# Mutating a minibinder against a DUF2442 domain

A methionine on the target sat among five binder side chains in the starting model, its flexible, oily arm touched from two helices and a loop. The target was a DUF2442 domain-containing protein from Bacteroidales, and its partner was a 90-residue minibinder.

Target sequence: MDDILTIKSASYVGDYSIVAEFSNGETRLLDFSELVTSGRCMLKMLADKEYFRHFTLDPFTIDWNNEIGFEPEYLYAMSKPLPKYYADNVKHDMVAEEVHRG

Starting binder: SNERFAIFYMFIARIKRRKKSVRRAVRRALKELLKEADSFTSEELAVRLIQILLDNGIYLKNIEHFIEDLKEYSREEFKKGLELMIRSIQ

Here is the predicted structure of the unmutated complex.
Amino acid sequence: MDDILTIKSASYVGDYSIVAEFSNGETRLLDFSELVTSGRCMLKMLADKEYFRHFTLDPFTIDWNNEIGFEPEYLYAMSKPLPKYYADNVKHDMVAEEVHRG
Amino acid sequence: SNERFAIFYMFIARIKRRKKSVRRAVRRALKELLKEADSFTSEELAVRLIQILLDNGIYLKNIEHFIEDLKEYSREEFKKGLELMIRSIQ
């Protein structure tokens, strides 16, 4: 069964967290705190929250400045269930996305 | 565990966007590198991995930063990272 996972939307929600909707219908929390504190040279740039907030999105990546990028299966595997308090903010953003795509 | 191999997942993301022919060529070269891995230090493995990617048109910024991060893996961890890439880019 071909089941290619893609990213439909993503929004910065504070700290080192992004809320993303995946093509499987799930909305997940992407918490990058462990990556940010990893000490790796390639990942140190994520510690700057202005850099972190300015990611780009397409169905196949969340990417920062063509330097750091991750694909949907990795993002989904590292993701967490969406806490209730983020769900209210995501509903607002998802309504805007549906109108734009509609 | 996902943090430990994040650098390899960054490579996977760039390879998976490519045509099937490119992904197959990279996967084949990675399998050959994995077979020879015990002959190399982690730094030598890092350089060879980067060369495989560049030879196949995979764009990378900050190559020195990638090498600095990759050489910190033990050989056994590097081999696991290569196996992860091979499995993921089919």

Every structure and binding change here was computed, and none was measured in the lab. Each mutant was made from, and compared with, the best design up to that point, which we will call the parent sequence.

## The two helices facing the target

We began on the binder's first helix with isoleucine 12 to asparagine, where the isoleucine had only grazed the target's Glu71. In the prediction, this mutant seemed to bind far less strongly than the parent sequence, and it was dropped. Asn12 gained a hydrogen bond to Glu71, while the binder's Arg4 and Ile7 lost contact with the target's Arg40. Perhaps the hydrophobic isoleucine had helped position the helix.

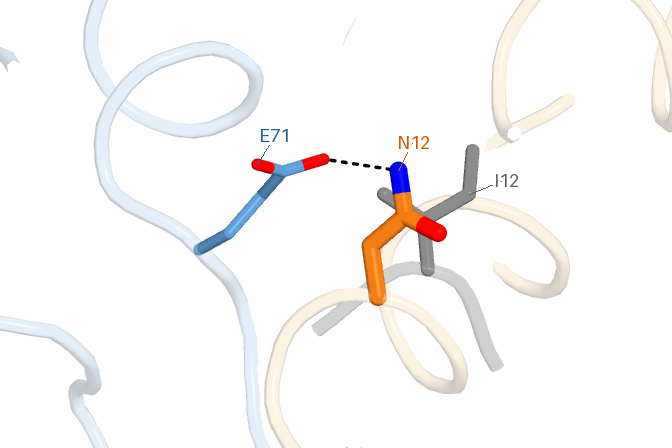
Isoleucine 12 to asparagine beside the target's Glu71, with the old side chain gray, the new one orange and the target residue blue. In every panel, a dashed line is a polar contact in that particular model; some don't hold up in repeat predictions, and the text doesn't count them.

On the fourth helix, phenylalanine 66 to tyrosine added a hydroxyl to a ring resting against that central target methionine, Met42. Basically, the mutation pushed predicted binding downward, so it was not kept. Tyr66 still met Met42 and formed a hydrogen bond to the backbone of the target's Glu67, but the binder's Ile7 came away from Met42. Accommodating the hydroxyl may have disturbed the hydrophobic packing.

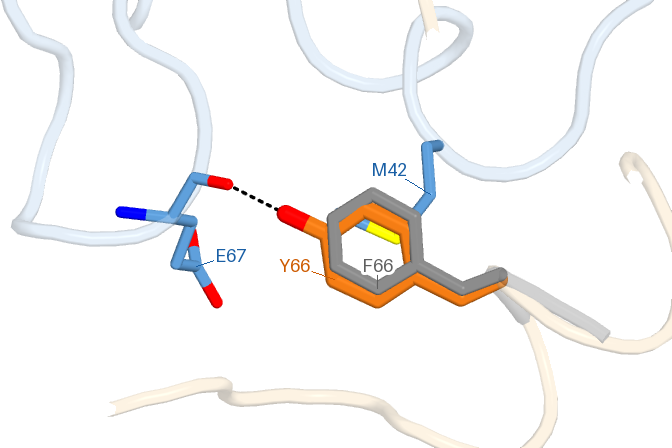
Phenylalanine 66 to tyrosine, with the target's Met42 and Glu67.

Isoleucine 7 to threonine changed a side chain lying against the target's Arg40 and Met42. This mutant was expected to show weaker binding than the parent sequence, which stayed in place. Thr7 hardly reached Arg40 and no longer met Met42, probably being too short and polar to cover that surface.

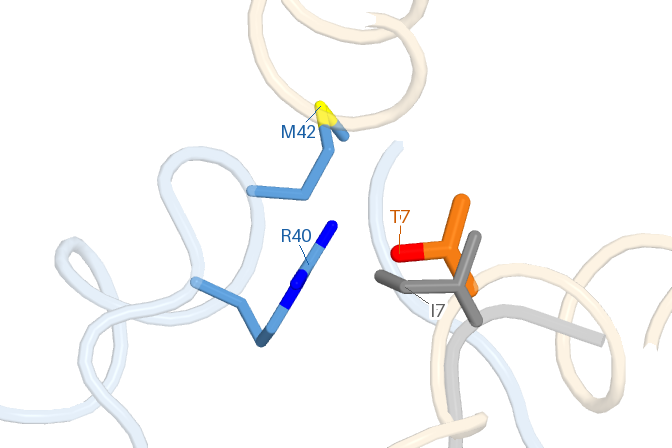
Isoleucine 7 to threonine, with the target's Arg40 and Met42.

## The target's exposed backbone

The binder's Asp69 lay against the target's Arg40 and Cys41 and made hydrogen bonds to the backbone of Cys41 and Met42. Through aspartate 69 to asparagine, the binder's modelled affinity fell steeply, and the mutant was discarded. It could not be placed reliably on the target. A carboxylate can accept hydrogen bonds on both oxygens, so replacing one with a donor plausibly broke that grip.

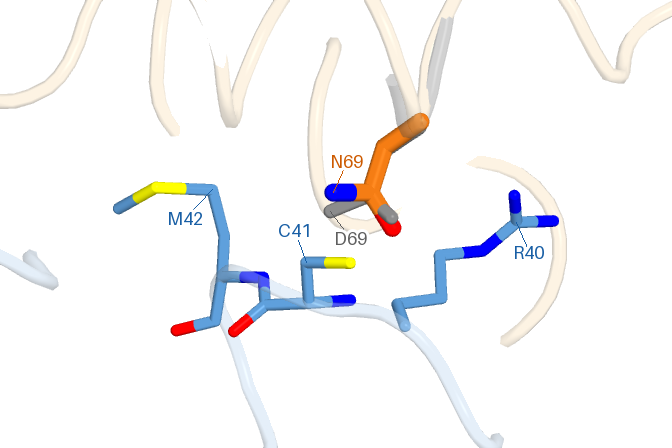
Aspartate 69 to asparagine, laid onto the parent's pose, with the target's Arg40, Cys41 and Met42.

Lysine 61 to asparagine altered a loop residue that hydrogen-bonded to the backbone of the target's Asn65 and lay along Asn66 and Glu67. With asparagine in place, computed binding fell sharply, and lysine was retained. Asn61 merely brushed Glu67, and the binder's Arg14 lost its salt bridge to the target's Asp63. The shorter side chain apparently lacked the necessary reach.

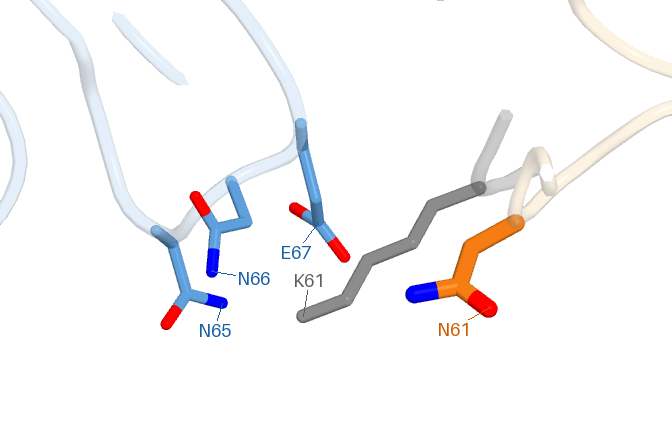
Lysine 61 to asparagine, with the target's Asn65, Asn66 and Glu67.

Aspartate 69 to alanine returned to the residue bonded to the backbone of the target's Cys41 and Met42. Predicted engagement of the target waned greatly, and the parent sequence stood. Again, no dependable arrangement of the complex emerged. With both a similarly shaped amide and a small methyl group faring badly, the carboxylate itself looked important.

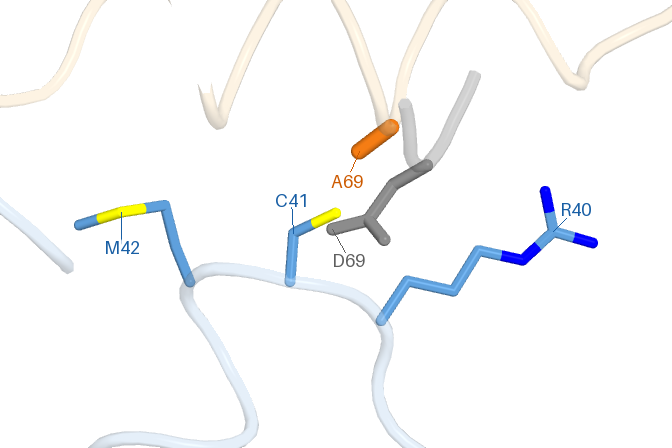
Aspartate 69 to alanine, with the target's Arg40, Cys41 and Met42.

## Along the acidic side

Arginine 17 to lysine exchanged positive side chains where the binder made a salt bridge to the target's Asp58 and a hydrogen bond to Thr61. The mutant seemed, in the prediction, to bind more strongly, and it became the parent sequence. Lys17 preserved both interactions and also settled against the target's Phe60 and Thr61. Its slimmer tip may have fitted that spot better than arginine's broad one.

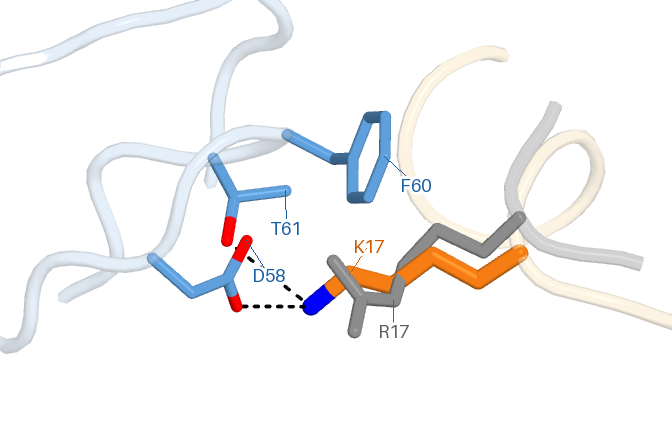
Arginine 17 to lysine, with the target's Asp58, Phe60 and Thr61.

Isoleucine 12 to lysine put a charge where the binder had just skimmed the target's Glu71. This drove predicted binding far downward and was not carried forward. Lys12 made salt bridges to the target's Glu71 and Glu73, so its own contacts did not explain the result. Both polar replacements had added contacts and fared badly, suggesting that isoleucine supported the binder's own structure.

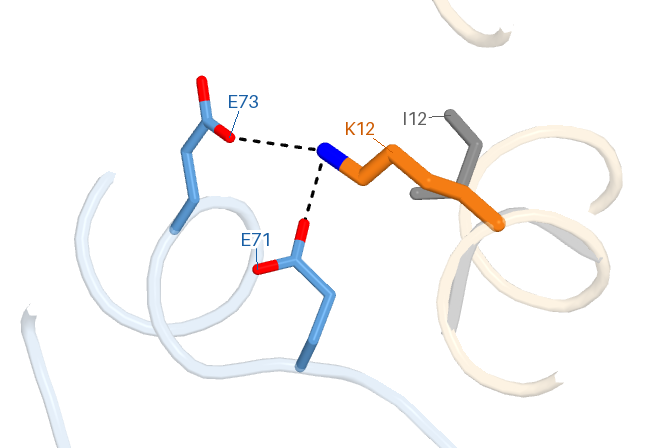
Isoleucine 12 to lysine, with the target's Glu71 and Glu73.

Lysine 61 to leucine placed a hydrophobic residue where lysine had spanned the target's Asn65, Asn66 and Glu67. Much weaker binding was expected of this mutant, and it was set aside. Leu61 touched only Glu67, and the salt bridge from the binder's Arg14 to the target's Asp63 vanished again. Both substitutions pointed to a need for lysine's length and charged tip.

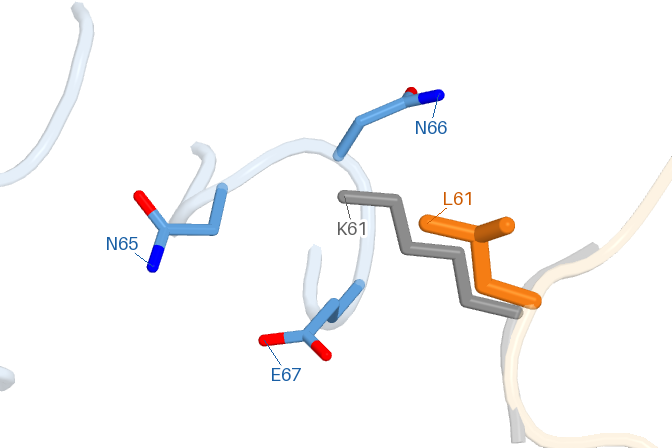
Lysine 61 to leucine, with the target's Asn65, Asn66 and Glu67.

## Around the target's Arg40 and the hydrophobic patch

The binder's Tyr73, in a loop, leaned on the target's Arg40. When the binder was modified by tyrosine 73 to phenylalanine, its computed affinity dropped a long way, so tyrosine stayed. Phe73 scarcely met Arg40, and the binder's Arg4 lost its backbone hydrogen bond to that residue. The hydroxyl may have helped hold this corner together, although it had shown no hydrogen bond to the target.

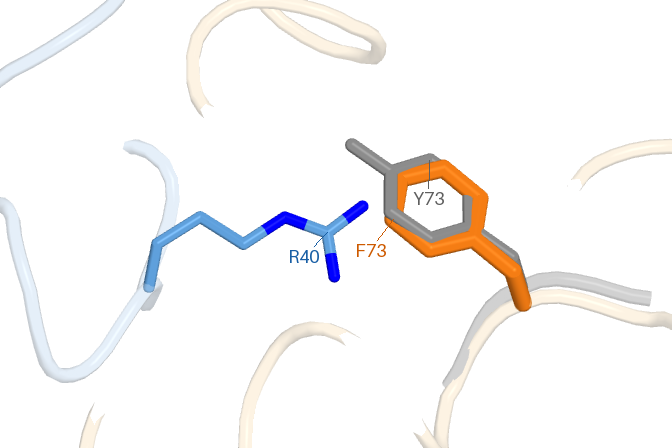
Tyrosine 73 to phenylalanine, with the target's Arg40.

Alanine 6 to glycine removed a first-helix methyl group in light contact with the target's Leu35, Leu43, Phe70 and Tyr74. With glycine there, predicted binding fell heavily, and the mutation was rejected. The binder's position became uncertain. Glycine could have loosened the helix and left a small hydrophobic space empty.

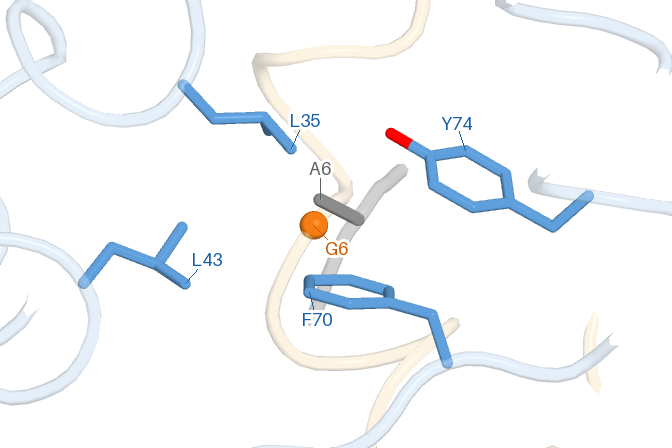
Alanine 6 to glycine, with the target's Leu35, Leu43, Phe70 and Tyr74.

Tyrosine 73 to glycine took away the whole side chain resting on the target's Arg40. Modelled engagement waned severely, leaving the parent sequence unchanged. There was no trustworthy complex to inspect, but together with the phenylalanine result, this suggested that the complete tyrosine side chain mattered.

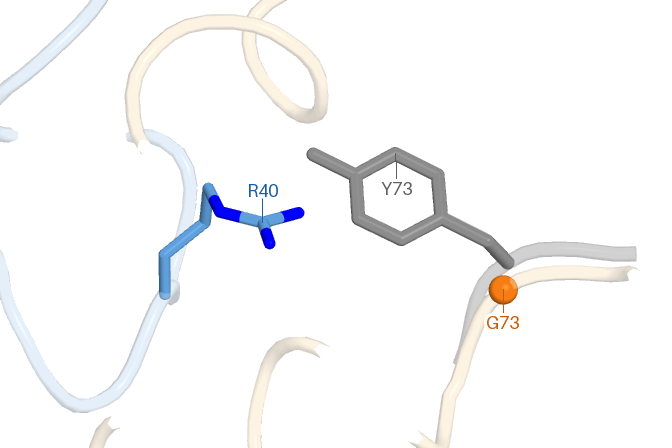
Tyrosine 73 to glycine, with the target's Arg40.

Alanine 6 to tyrosine introduced a large ring where the methyl group had brushed the target's Leu35, Leu43, Phe70 and Tyr74. The mutant appeared in the prediction to bind far less strongly, and alanine remained. Its placement, too, was unreliable. Tyrosine probably crowded a space that glycine had underfilled.

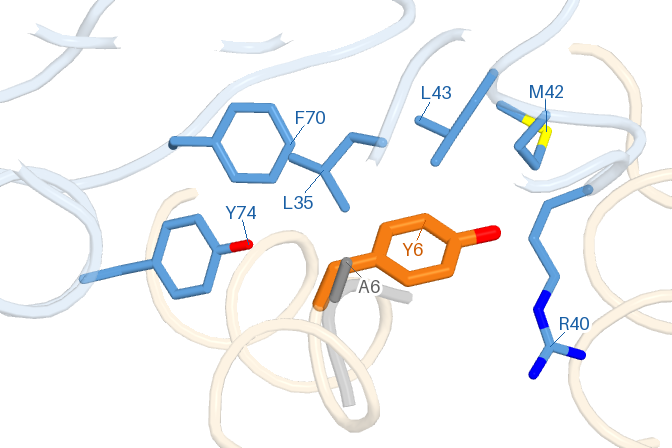
Alanine 6 to tyrosine, with the target's Leu35, Arg40, Met42, Leu43, Phe70 and Tyr74.

Histidine 65 to leucine changed a fourth-helix residue in contact with the target's Cys41 and Met42. Basically, this pushed predicted binding upward, and the mutation joined Lys17 in the parent sequence. Leu65 touched the same two residues, while the binder's Arg14 gave up its salt bridge to the target's Asp63. A nonpolar side chain likely suited the two sulfur-containing neighbors better than histidine's polar ring.

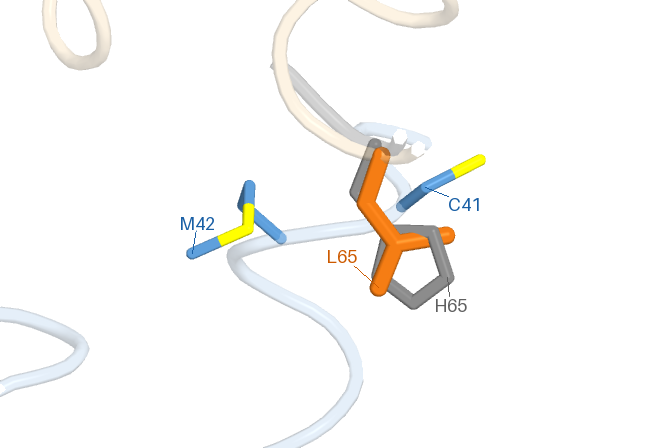
Histidine 65 to leucine, with the target's Cys41 and Met42.

## The amino terminus and the first helix

Asparagine 2 to methionine lengthened a loop residue that lay against the target's Tyr74. This mutant was expected to show stronger binding, and it became the parent sequence. Met2 kept that contact, made a backbone hydrogen bond to Tyr74 and extended to the target's Ala77 and Met78. Covering more of this hydrophobic helix face was the likely benefit.

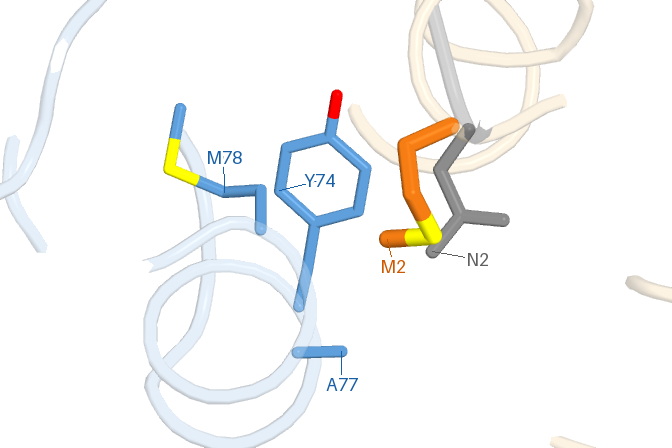
Asparagine 2 to methionine, with the target's Tyr74, Ala77 and Met78.

By now, the binder's Arg14 retained only a hydrogen bond to the backbone of the target's Asn66. Through arginine 14 to phenylalanine, modelled affinity fell, and arginine was kept. Phe14 made only glancing contact with the target's Asp63, Glu67, Ile68 and Gly69, and the binder's Ile7 slipped off the target's Met42. The ring apparently offered too little packing to replace the hydrogen bond.

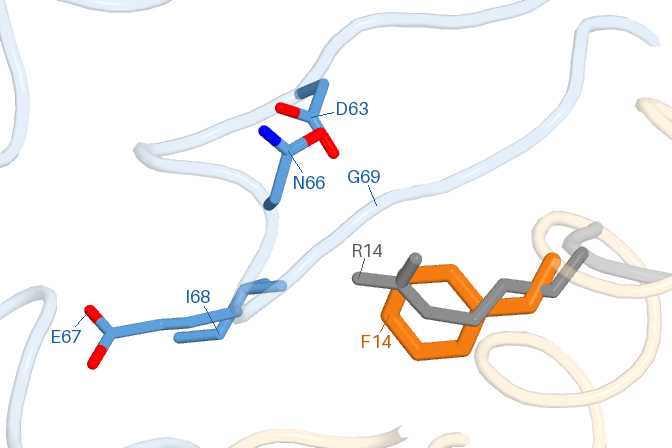
Arginine 14 to phenylalanine, with the target's Asp63, Asn66, Glu67, Ile68 and Gly69.

Glutamate 3 to lysine reversed the charge of a loop residue that touched the target's Glu34, Leu35 and Ser38 and formed a salt bridge with Arg40. With lysine in place, predicted binding stayed about level, and the mutation was not adopted. Lys3 kept only the Glu34 and Leu35 contacts, which suggested that the salt bridge had contributed little.

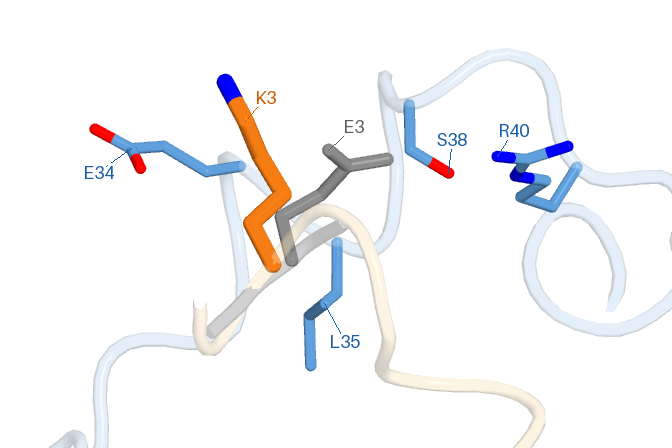
Glutamate 3 to lysine, with the target's Glu34, Leu35, Ser38 and Arg40.

Alanine 13 to valine enlarged a helix residue set against the target's Phe70 and Glu71. Computed engagement persisted essentially unchanged, and so the parent sequence stood. Val13 additionally reached the target's Gly69, while the binder's Lys17 lost its packing against the target's Thr61. Small gains and losses may have cancelled.

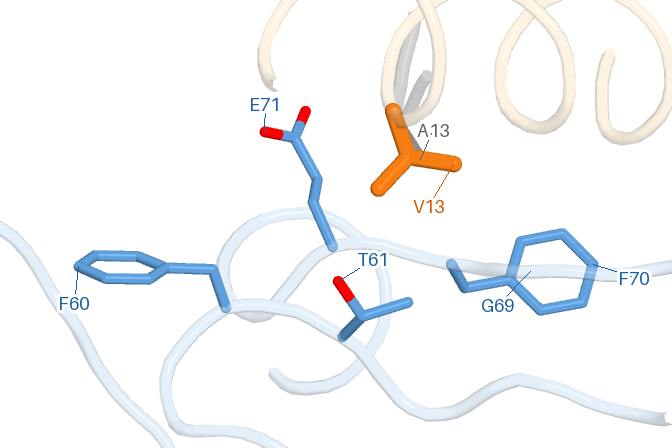
Alanine 13 to valine, with the target's Phe60, Thr61, Gly69, Phe70 and Glu71.

## The whole interface

The best design combined arginine 17 to lysine, histidine 65 to leucine and asparagine 2 to methionine. It was predicted to bind far better than the starting binder, with a confidently modelled interface.

Final binder: SMERFAIFYMFIARIKKRKKSVRRAVRRALKELLKEADSFTSEELAVRLIQILLDNGIYLKNIELFIEDLKEYSREEFKKGLELMIRSIQ

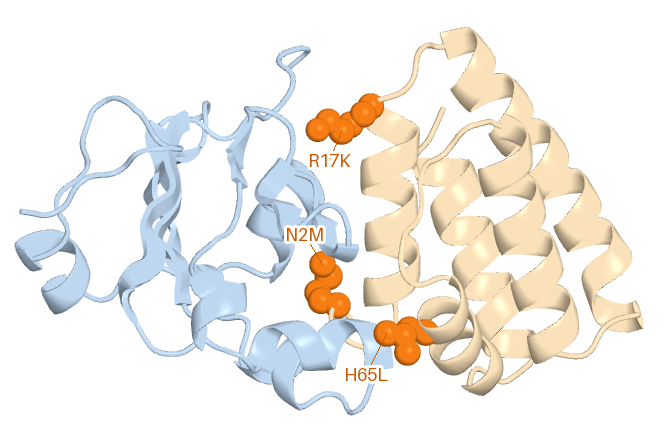
The final complex, with the target pale blue, the binder pale orange and the changed side chains Met2, Lys17 and Leu65 as orange spheres.

So what did this target want? The predictions favored hydrophobic cover for its Met42 from the binder's Ile7, Leu65 and Phe66, alongside the untested Met10, and a long nonpolar residue at binder position 2 reaching toward the target's Met78. They favored aspartate at 69 and lysine at 61 for gripping the target's backbone, arginine at 14 near its Asn66, lysine at 17 against its Asp58, and tyrosine at 73 on its Arg40. Alanine suited binder position 6 and isoleucine position 12, while positions 3 and 13 tolerated the one change tried at each.

The predictions argued against glycine or a bulky ring at 6, polar replacements at 7 and 12, a hydroxyl at 66, trimming the tyrosine at 73, and giving up the side chains that bonded to the target's backbone. An extra hydrogen bond or salt bridge was not, by itself, enough to improve predicted binding.